# Fitting a nanobody to a RimJ/RimL acetyltransferase

The site on this bacterial RimJ/RimL-family protein N-acetyltransferase mixes tryptophans and aliphatic side chains with many acidic groups and a few basic ones. A binder has to cover the greasy surfaces without stranding the neighboring charges away from water or a partner. All structures here are computed models, and the outcomes are predictions drawn from them, not measurements.

Target sequence: MITIKESTYEDIKNIQSLWADPDVMKYIWLGGLKETEEGIREWLDGYIKTGPESVHYSIFEDGKYCGETCYQIDEESHSAAMDIKLFRFARGKGIATKALSYAIEEAFRNGAETVWVDPRPANSKALALYRRLGFIRKEMPEHVIALGEDPDEFVYLELARKKEA

Starting nanobody: QVQLQESGGGLVQAGGSLRLSCTTSGFTSIIIYMSWFRQAPGEEREFVGRIRSDDDRTRYADSVKGRFTISRDNAKNTFYLQMNSLKTEDTAVYYCAAEPIGPHIFYWGQGTQVTVSS

Predicted structure:
Amino acid sequence: MITIKESTYEDIKNIQSLWADPDVMKYIWLGGLKETEEGIREWLDGYIKTGPESVHYSIFEDGKYCGETCYQIDEESHSAAMDIKLFRFARGKGIATKALSYAIEEAFRNGAETVWVDPRPANSKALALYRRLGFIRKEMPEHVIALGEDPDEFVYLELARKKEA
Amino acid sequence: QVQLQESGGGLVQAGGSLRLSCTTSGFTSIIIYMSWFRQAPGEEREFVGRIRSDDDRTRYADSVKGRFTISRDNAKNTFYLQMNSLKTEDTAVYYCAAEPIGPHIFYWGQGTQVTVSS
């Protein structure tokens, strides 16, 4: 049974282990990222204390911690940056699809008109996942470039909120 | 509590130089990027440049390439923006920003005014 929960400070050790895993962090920080519990707490405050505009989720299978997903809505553009990280043992089981689909729906419910991701081009598994979920590759928008993202280093994909017919 | 504080702003004549500093405190997170942004009155905030913490790779906006240089001193928890060959269009409030791991949750400084006179 897959469970997706809003993260709390009780998830700090789980997040710490996830970030320290070199395979999880392969495209983010070579060799894994060792962060203190205090550092993760301060990072997590950006979600927990921001209300529904930014939410971080912890993902479990049968009570075992599998990874994380999140969204952060920009009020000016109404677009939400998203991410997902899973331990290797949790991949290939449909967990990422279910967790990310849940987080996407929550972002739309809470005011996002668009969600987006910017994986590295070499991350073919993430690209395949996003395409299966309906994300479409587009030119990186100016408001994303203005955050300092490099369109020569990252691929931009987005999914627009569908209006009901 | 995470804080960033810019300093070093001021009035300078066109063609001159200025160095801005960004001192960080309260961080326990590893910062992936340190960035400089600027905002002129009535304009949107504009990316100036950034430095990546793990390999010091830098990226600059085209408008400042060759004139501005970002560097850091980890022993002092300080990042710098060296601004050379300043132009009147560089007049703005300059902000430093720090991005720890995750989707783009930035910690922002309060800003420092740079005014370039002709």
């Amino acid at each position: 049974m897959i469970t997706i929960k809003e993260s709390t400070y009780e998830d700090i050790k789980n997040i710490q282990s996830l970030w320290a895993d070199p395979d999880v962090m392969k495209y983010i920080w070579l060799g894994g990222l060792k962060e203190t519990e205090e550092g993760i707490r301060e990072w997590l405050d950006g979600y927990i204390k921001t209300g529904p505009e930014s939410v971080h989720y912890s993902i479990f299978e049968d009570g075992k911690y599998c990874g994380e997903t999140c969204y952060q809505i920009d009020e000016e553009s109404h677009s939400a940056a998203m991410d997902i990280k899973l331990f290797r043992f949790a991949r290939g089981k449909g967990i990422a699809t279910k967790a990310l689909s849940y987080a996407i729906e929550e972002a739309f419910r809470n005011g996002a008109e668009t969600v987006w991701v910017d994986p590295r081009p070499a991350n073919s598994k993430a690209l395949a996942l996003y395409r299966r979920l309906g994300f479409i590759r587009k030119e990186m928008p100016e408001h994303v470039i203005a955050l300092g993202e490099d369109p020569d280093e990252f691929v931009y994909l987005e999914l627009a909120r569908k209006k009901e017919a | 509590q995470v804080q960033l504080q810019e300093s070093g702003g001021g009035l300078v004549q066109a063609g001159g130089s200025l160095r801005l500093s960004c001192t960080t405190s309260g961080f326990t997170s590893i910062i992936i990027y340190m960035s400089w942004f600027r905002q002129a009155p009535g304009e949107e905030r504009e990316f100036v440049g950034r430095i990546r913490s793990d390999d010091d790779r830098t990226r600059y906006a085209d408008s400042v390439k060759g004139r501005f240089t970002i560097s850091r001193d980890n022993a002092k928890n300080t990042f710098y923006l060296q601004m050379n060959s300043l132009k009147t269009e560089d007049t703005a409030v300059y902000y430093c920003a720090a991005e720890p791991i995750g989707p783009h949750i930035f910690y922002w400084g309060q800003g420092t005014q740079v005014t370039v006179s002709s």

Numbering is sequential along each chain and follows no antibody scheme. Mutations are always in the binder, and each design is compared with the baseline, the best design so far.

## 1. Ile105Thr and Phe106Met

Ile105Thr with Phe106Met, both in CDR3, is disfavored by the calculation. In the baseline, Ile105 rests against target Gly46, Tyr47 and Gln72, while Phe106 grazes target Leu147. The variant cannot be placed reliably, and neither mutation can be blamed alone.

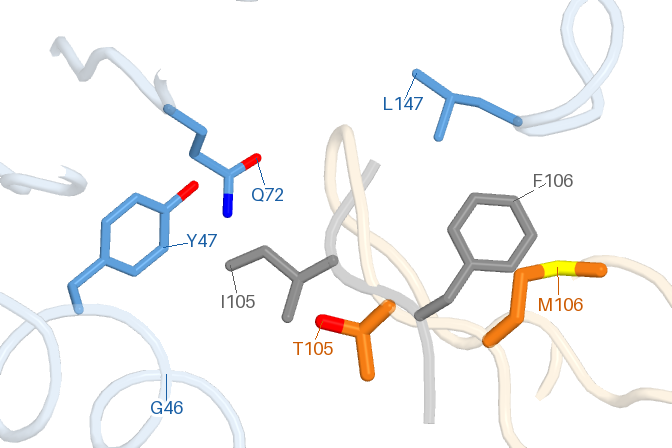
Ile105Thr and Phe106Met near target Gly46, Tyr47, Gln72 and Leu147, with old side chains gray, new ones orange and target residues blue. These views use one predicted model apiece and draw its polar contacts as dashes; the text counts only contacts that most of the models share.

## 2. Ile101Thr

Ile101Thr scores below the baseline. This CDR3 isoleucine occupies a pocket lined by target Trp19, Met25, Ile28, Leu33 and Trp43. The smaller threonine may give up hydrophobic contact without finding a polar partner, though its placement is uncertain.

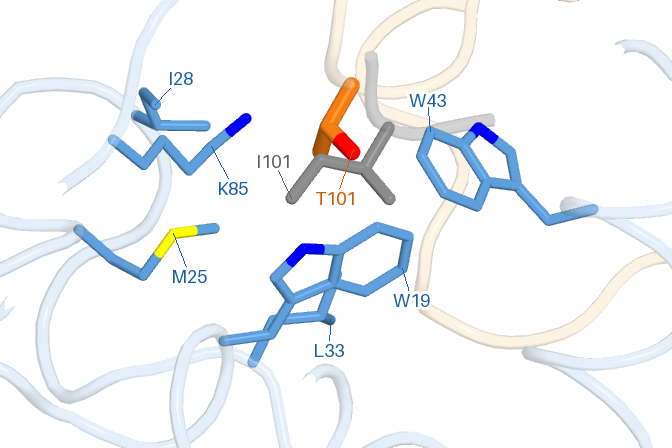
Ile101Thr among target Trp19, Met25, Ile28, Leu33, Trp43 and Lys85.

## 3. Ile101Glu

With Ile101Glu, predicted affinity increases. Glutamate keeps contact with target Trp19 and Ile28, and its backbone still hydrogen-bonds to target Trp43. It sheds other packing but forms a salt bridge to target Lys85, which plausibly outweighs repulsion from nearby target Asp83. Elsewhere, binder Ser29 gains hydrogen bonds to target Glu42. This design becomes the baseline.

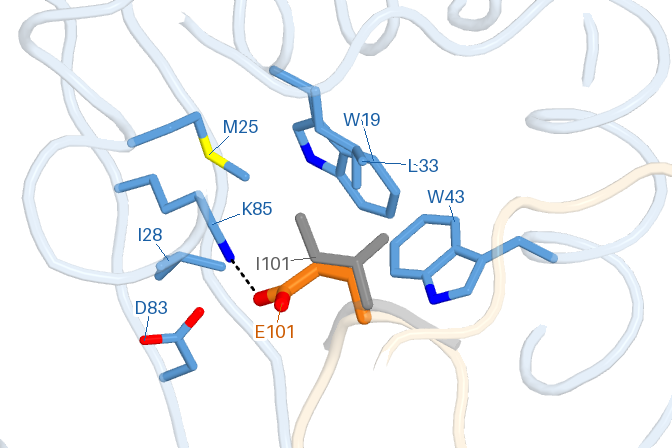
Ile101Glu with target Trp19, Ile28, Trp43, Asp83 and Lys85.

## 4. Ser29Lys and Arg59Gln

Ser29Lys with Arg59Gln is predicted to impair binding severely. In CDR1, Ser29 hydrogen-bonds to target Gly39 and Glu42, and in CDR2, Arg59 pairs with target Asp150. No dependable pose emerges, but glutamine cannot keep that salt bridge, and lysine may be too long for serine's close bonds.

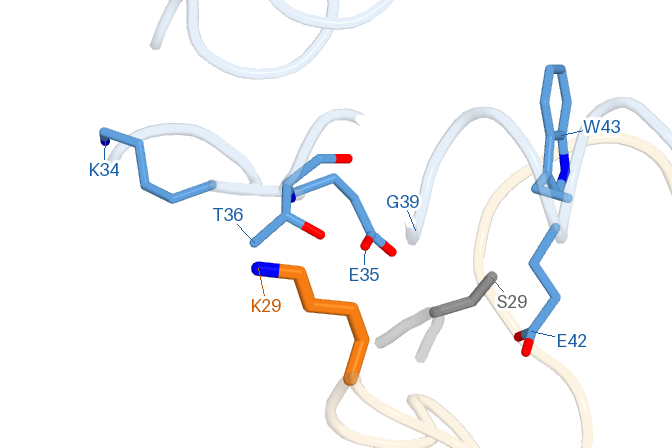
Ser29Lys, laid onto the earlier design's pose, near target Glu35, Gly39 and Glu42.

## 5. Thr28Tyr and Ile32Leu

The calculation strongly disfavors the CDR1 pair Thr28Tyr and Ile32Leu. Binder Thr28 hydrogen-bonds to target Glu38 and Glu42, while binder Ile32 lies against target Trp29 and Leu33. Both replacements alter side-chain shape, but the model is too uncertain to show what is disturbed.

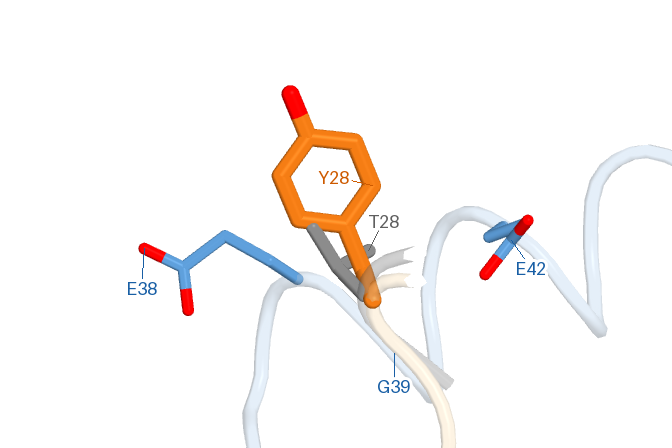
Thr28Tyr beside target Glu38, Gly39 and Glu42.

## 6. Ile32Leu and Glu101Leu

Ile32Leu combined with Glu101Leu scores far below the baseline. Leucine at 101 cannot form the salt bridge to target Lys85, and leucine at 32 reshapes the surface facing target Trp29. The complex has no well-defined arrangement, leaving each mutation's share unknown.

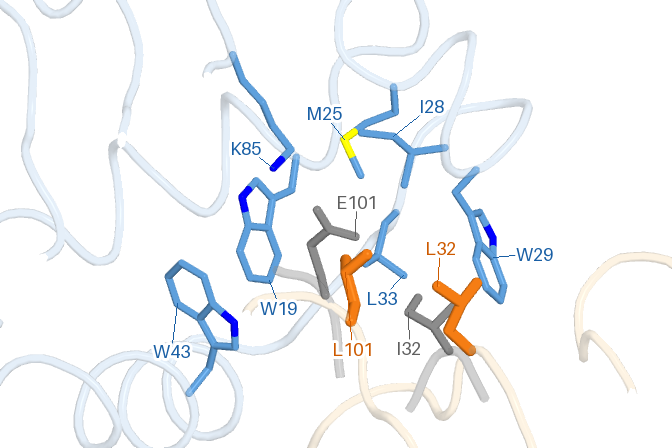
Glu101Leu and Ile32Leu with target Trp19, Trp29, Leu33 and Lys85.

## 7. Arg57Ser and Glu101Leu

For Arg57Ser with Glu101Leu, the predicted effect is strongly negative. Arg57, in CDR2, pairs with target Glu153 while sitting near the like charge of target Arg120. Losing that salt bridge and the one to target Lys85 may outweigh any relief from repulsion, although no trustworthy structure confirms this.

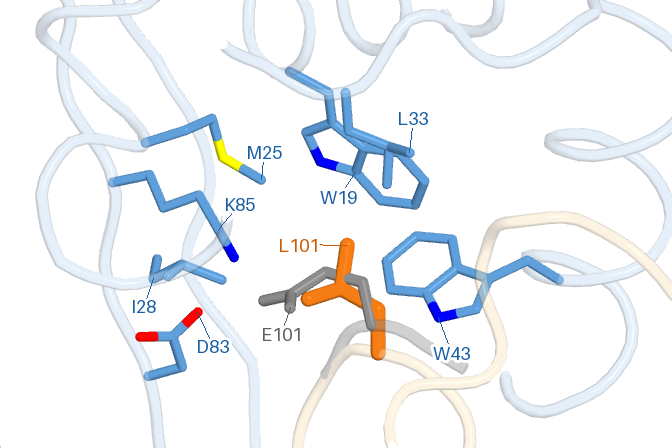
Glu101Leu amid target Trp19, Met25, Asp83 and Lys85.

## 8. Asp54Glu

Asp54Glu leaves predicted affinity essentially unchanged. The longer CDR2 side chain stays against target Trp29 and reaches target Leu30, hydrogen-bonding to its backbone. The added contacts bring no evident benefit, and the baseline keeps aspartate.

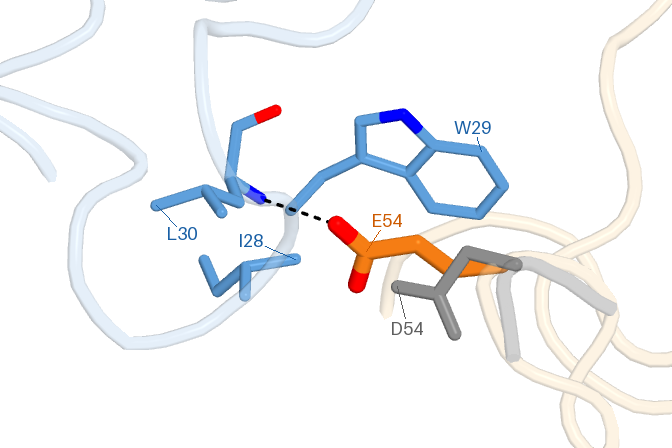
Asp54Glu next to target Ile28, Trp29 and Leu30.

## 9. Glu101Leu

Glu101Leu alone sharply decreases predicted affinity. Leucine looks suited to the hydrophobic lining around target Trp19, yet the variant finds no convincing pose. This baseline appears to depend on the charge pairing with target Lys85, and the mutation could by itself account for designs 6 and 7.

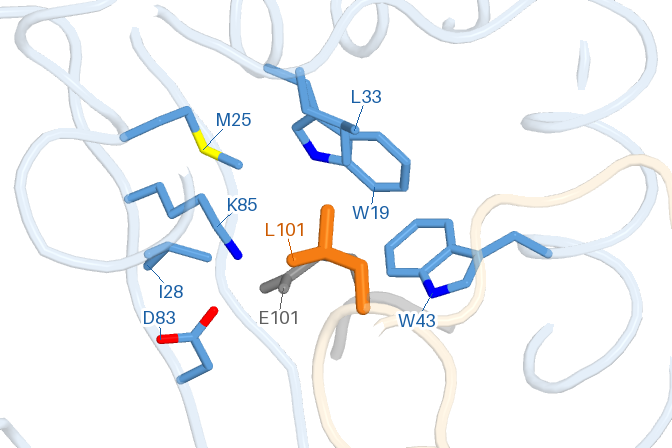
Glu101Leu with target Trp19, Ile28, Trp43 and Lys85.

## 10. Ile32Leu

Ile32Leu by itself scores below the baseline. Leucine still touches target Trp29 but loses target Leu33. The two side chains are isomers, so the position of the branch probably determines the fit.

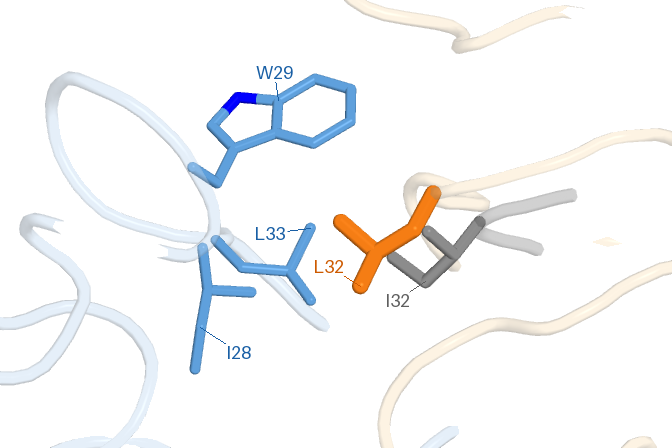
Ile32Leu beside target Ile28, Trp29 and Leu33.

## 11. Thr28Tyr and Glu101Leu

Together, Thr28Tyr and Glu101Leu are heavily disfavored by the calculation. They remove the threonine hydroxyl facing target Glu38 and Glu42 and the carboxylate facing target Lys85. The new contacts are unresolved, but tyrosine evidently does not rescue leucine here.

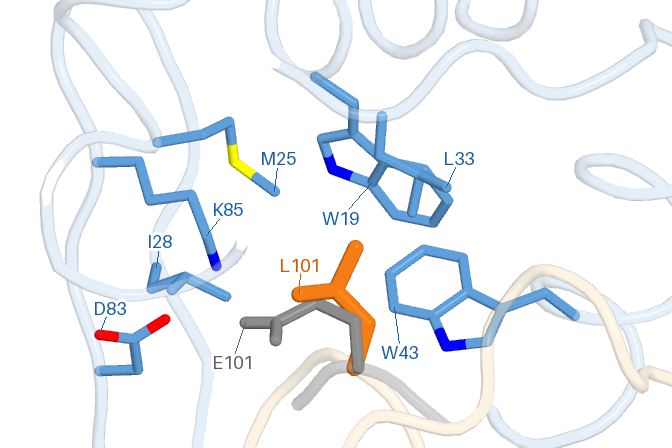
Glu101Leu near target Met25, Leu33, Asp83 and Lys85.

## 12. Thr28Tyr and Asp54Glu

Thr28Tyr with Asp54Glu is predicted to improve binding. Tyrosine trades threonine's side-chain hydrogen bonds for packing along target helix residues Glu38 and Glu42, while its backbone stays bonded to the latter. Binder Glu54 again reaches the backbone of target Leu30, and binder Arg57 no longer sits close to target Arg120.

Because Asp54Glu alone is neutral, tyrosine probably contributes, either independently or in concert with it. Both mutations join Glu101 in the baseline.

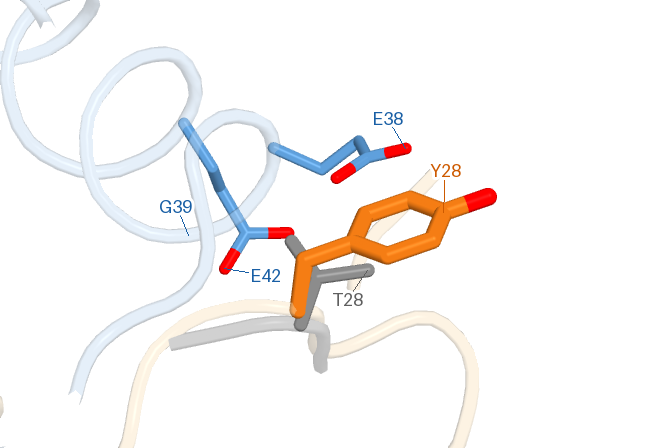
Thr28Tyr alongside target Glu38, Gly39 and Glu42.

## 13. Glu101Leu and Ile105Gln

Glu101Leu with Ile105Gln scores above the baseline. Leucine gives up the salt bridge, removes the charge beside target Asp83 and nestles against target Trp19 and Met25. Gln105 loses isoleucine's contact with target Tyr47 and only brushes target Gly46 and Gln72. Distant contacts shift too: binder Ser29 bonds to the backbone of target Lys34, and the backbone of binder Val2 to target Glu42.

Leucine's value therefore seems to depend on context, perhaps through a small reseating of the nanobody. Relative to design 11, both Glu54 and Gln105 are new, so neither earns sole credit. This design becomes the baseline.

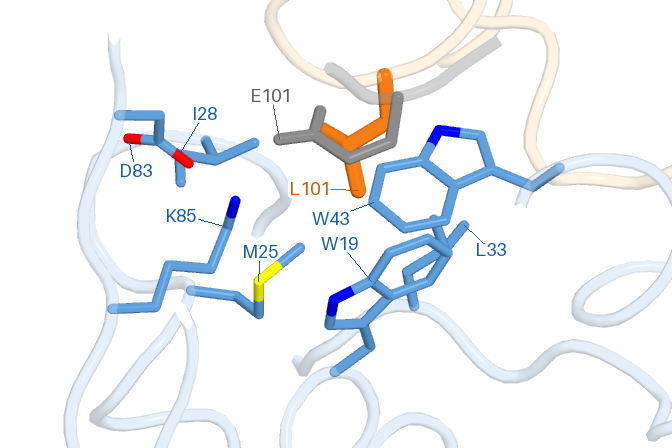
Glu101Leu among target Trp19, Met25, Trp43, Asp83 and Lys85.

## 14. Leu101Met and Pro103Val

The predicted effect of Leu101Met with Pro103Val is negative. Methionine touches more of the pocket, adding target Ile28 and Leu33. Valine gains target Gln72 but loses proline's contacts with target Met82 and Asp83 and its backbone bond to target Tyr47. Proline's rigidity may help shape CDR3, though the mutations are not tested separately.

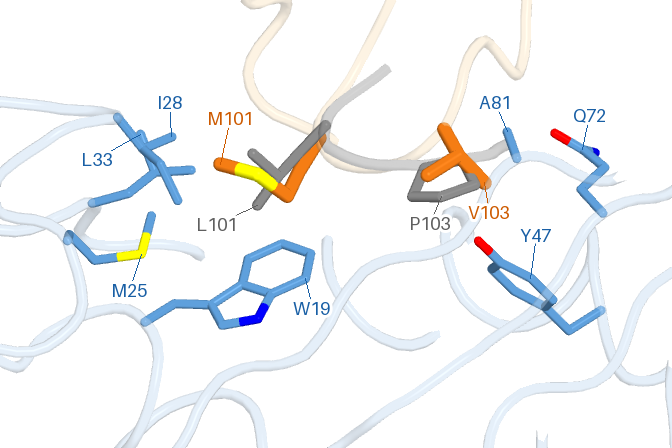
Leu101Met and Pro103Val with target Trp19, Met25, Tyr47, Gln72 and Ala81.

## 15. Tyr28Pro and Glu54Ser

With Tyr28Pro and Glu54Ser, predicted affinity decreases steeply. Binder Tyr28 spans target Glu35, Glu38, Gly39 and Glu42, a surface that proline is unlikely to cover. Serine may also fall short of the backbone of target Leu30. Without a reliable pose, both explanations remain tentative.

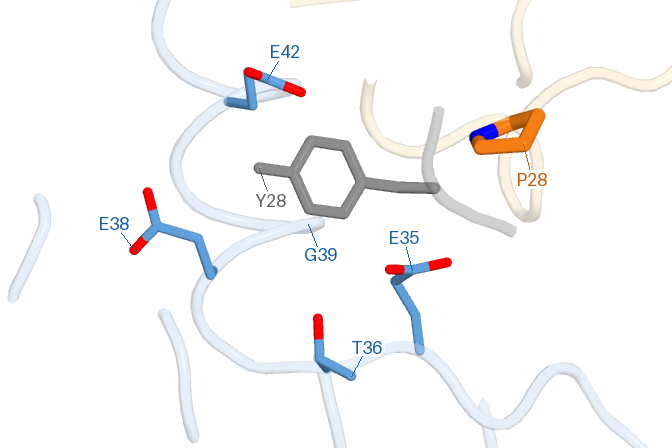
Tyr28Pro near target Glu35, Glu38, Gly39 and Glu42.

## 16. Gln105Arg

Gln105Arg scores far below the baseline. Arginine engages target Gln72 more closely, but binder Pro103 loses its bond to target Tyr47, and CDR1 loses contacts with target Lys34 and Gly39. The bulky, charged side chain may displace the binder, although these changes do not clearly explain so large a drop.

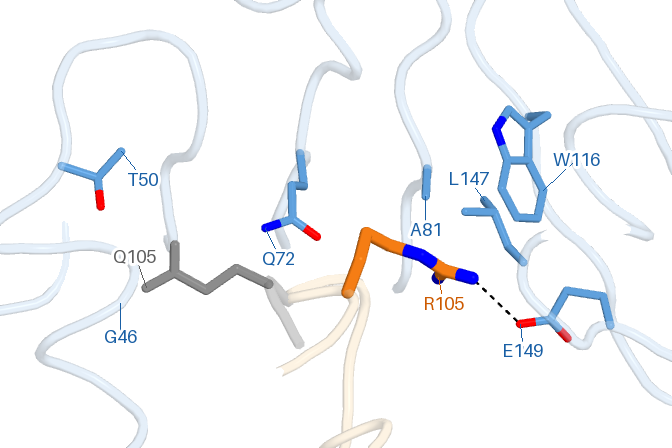
Gln105Arg with target Gly46, Gln72, Trp116 and Glu149.

## 17. Ser29Lys and Ile32Phe

Ser29Lys with Ile32Phe is strongly disfavored by the calculation. In this baseline, Ser29 hydrogen-bonds to target Lys34 and Glu35, and Ile32 leans on target Trp29. Larger side chains may crowd both sites, but the variant's geometry is unsettled.

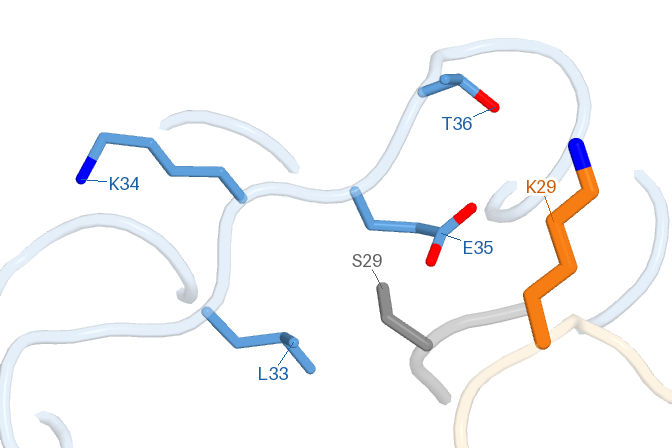
Ser29Lys beside target Leu33, Lys34, Glu35 and Thr36.

## The resulting nanobody and what the target wants

Design 13 is the best overall, carrying Thr28Tyr, Asp54Glu, Ile101Leu and Ile105Gln relative to the start. It scores far above the starting nanobody, and its interface is modeled with moderate confidence.

Final sequence: QVQLQESGGGLVQAGGSLRLSCTTSGFYSIIIYMSWFRQAPGEEREFVGRIRSEDDRTRYADSVKGRFTISRDNAKNTFYLQMNSLKTEDTAVYYCAAEPLGPHQFYWGQGTQVTVSS

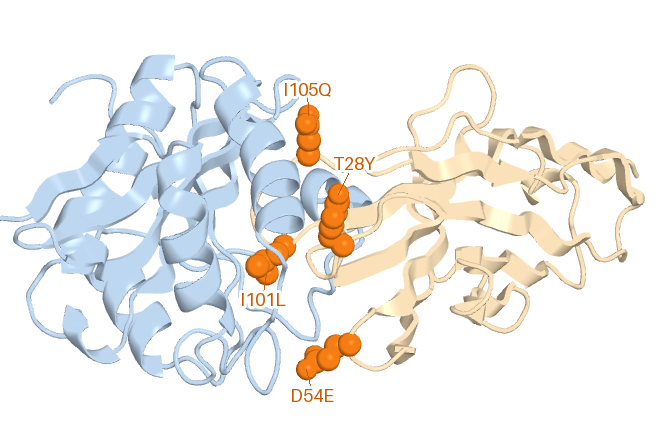
The final complex, with the target pale blue, the binder pale orange and side chains that differ from the start as orange spheres.

In CDR1, the predictions favor an aromatic residue at 28 along the target's acidic helix, a small hydrogen-bonding serine at 29, and isoleucine at 32 against target Trp29. In CDR2, the favored design has Glu54 reaching target Leu30, with Arg57 and Arg59 pairing with target Glu153 and Asp150. Apart from position 32, these preferences rest on paired mutations.

In CDR3, position 101 occupies the pocket at target Trp19 and has two favored solutions: glutamate reaching target Lys85, or leucine when Tyr28, Glu54 and Gln105 accompany it. Every favored design keeps Pro103 against the target's strands.

The predictions argue against threonine at 101, leucine at 32 and arginine at 105, and less directly against lysine at 29 or removing the CDR2 salt bridges. Extra local contacts do not reliably raise predicted affinity, and a mutation disfavored on one baseline can belong to a favored combination on another.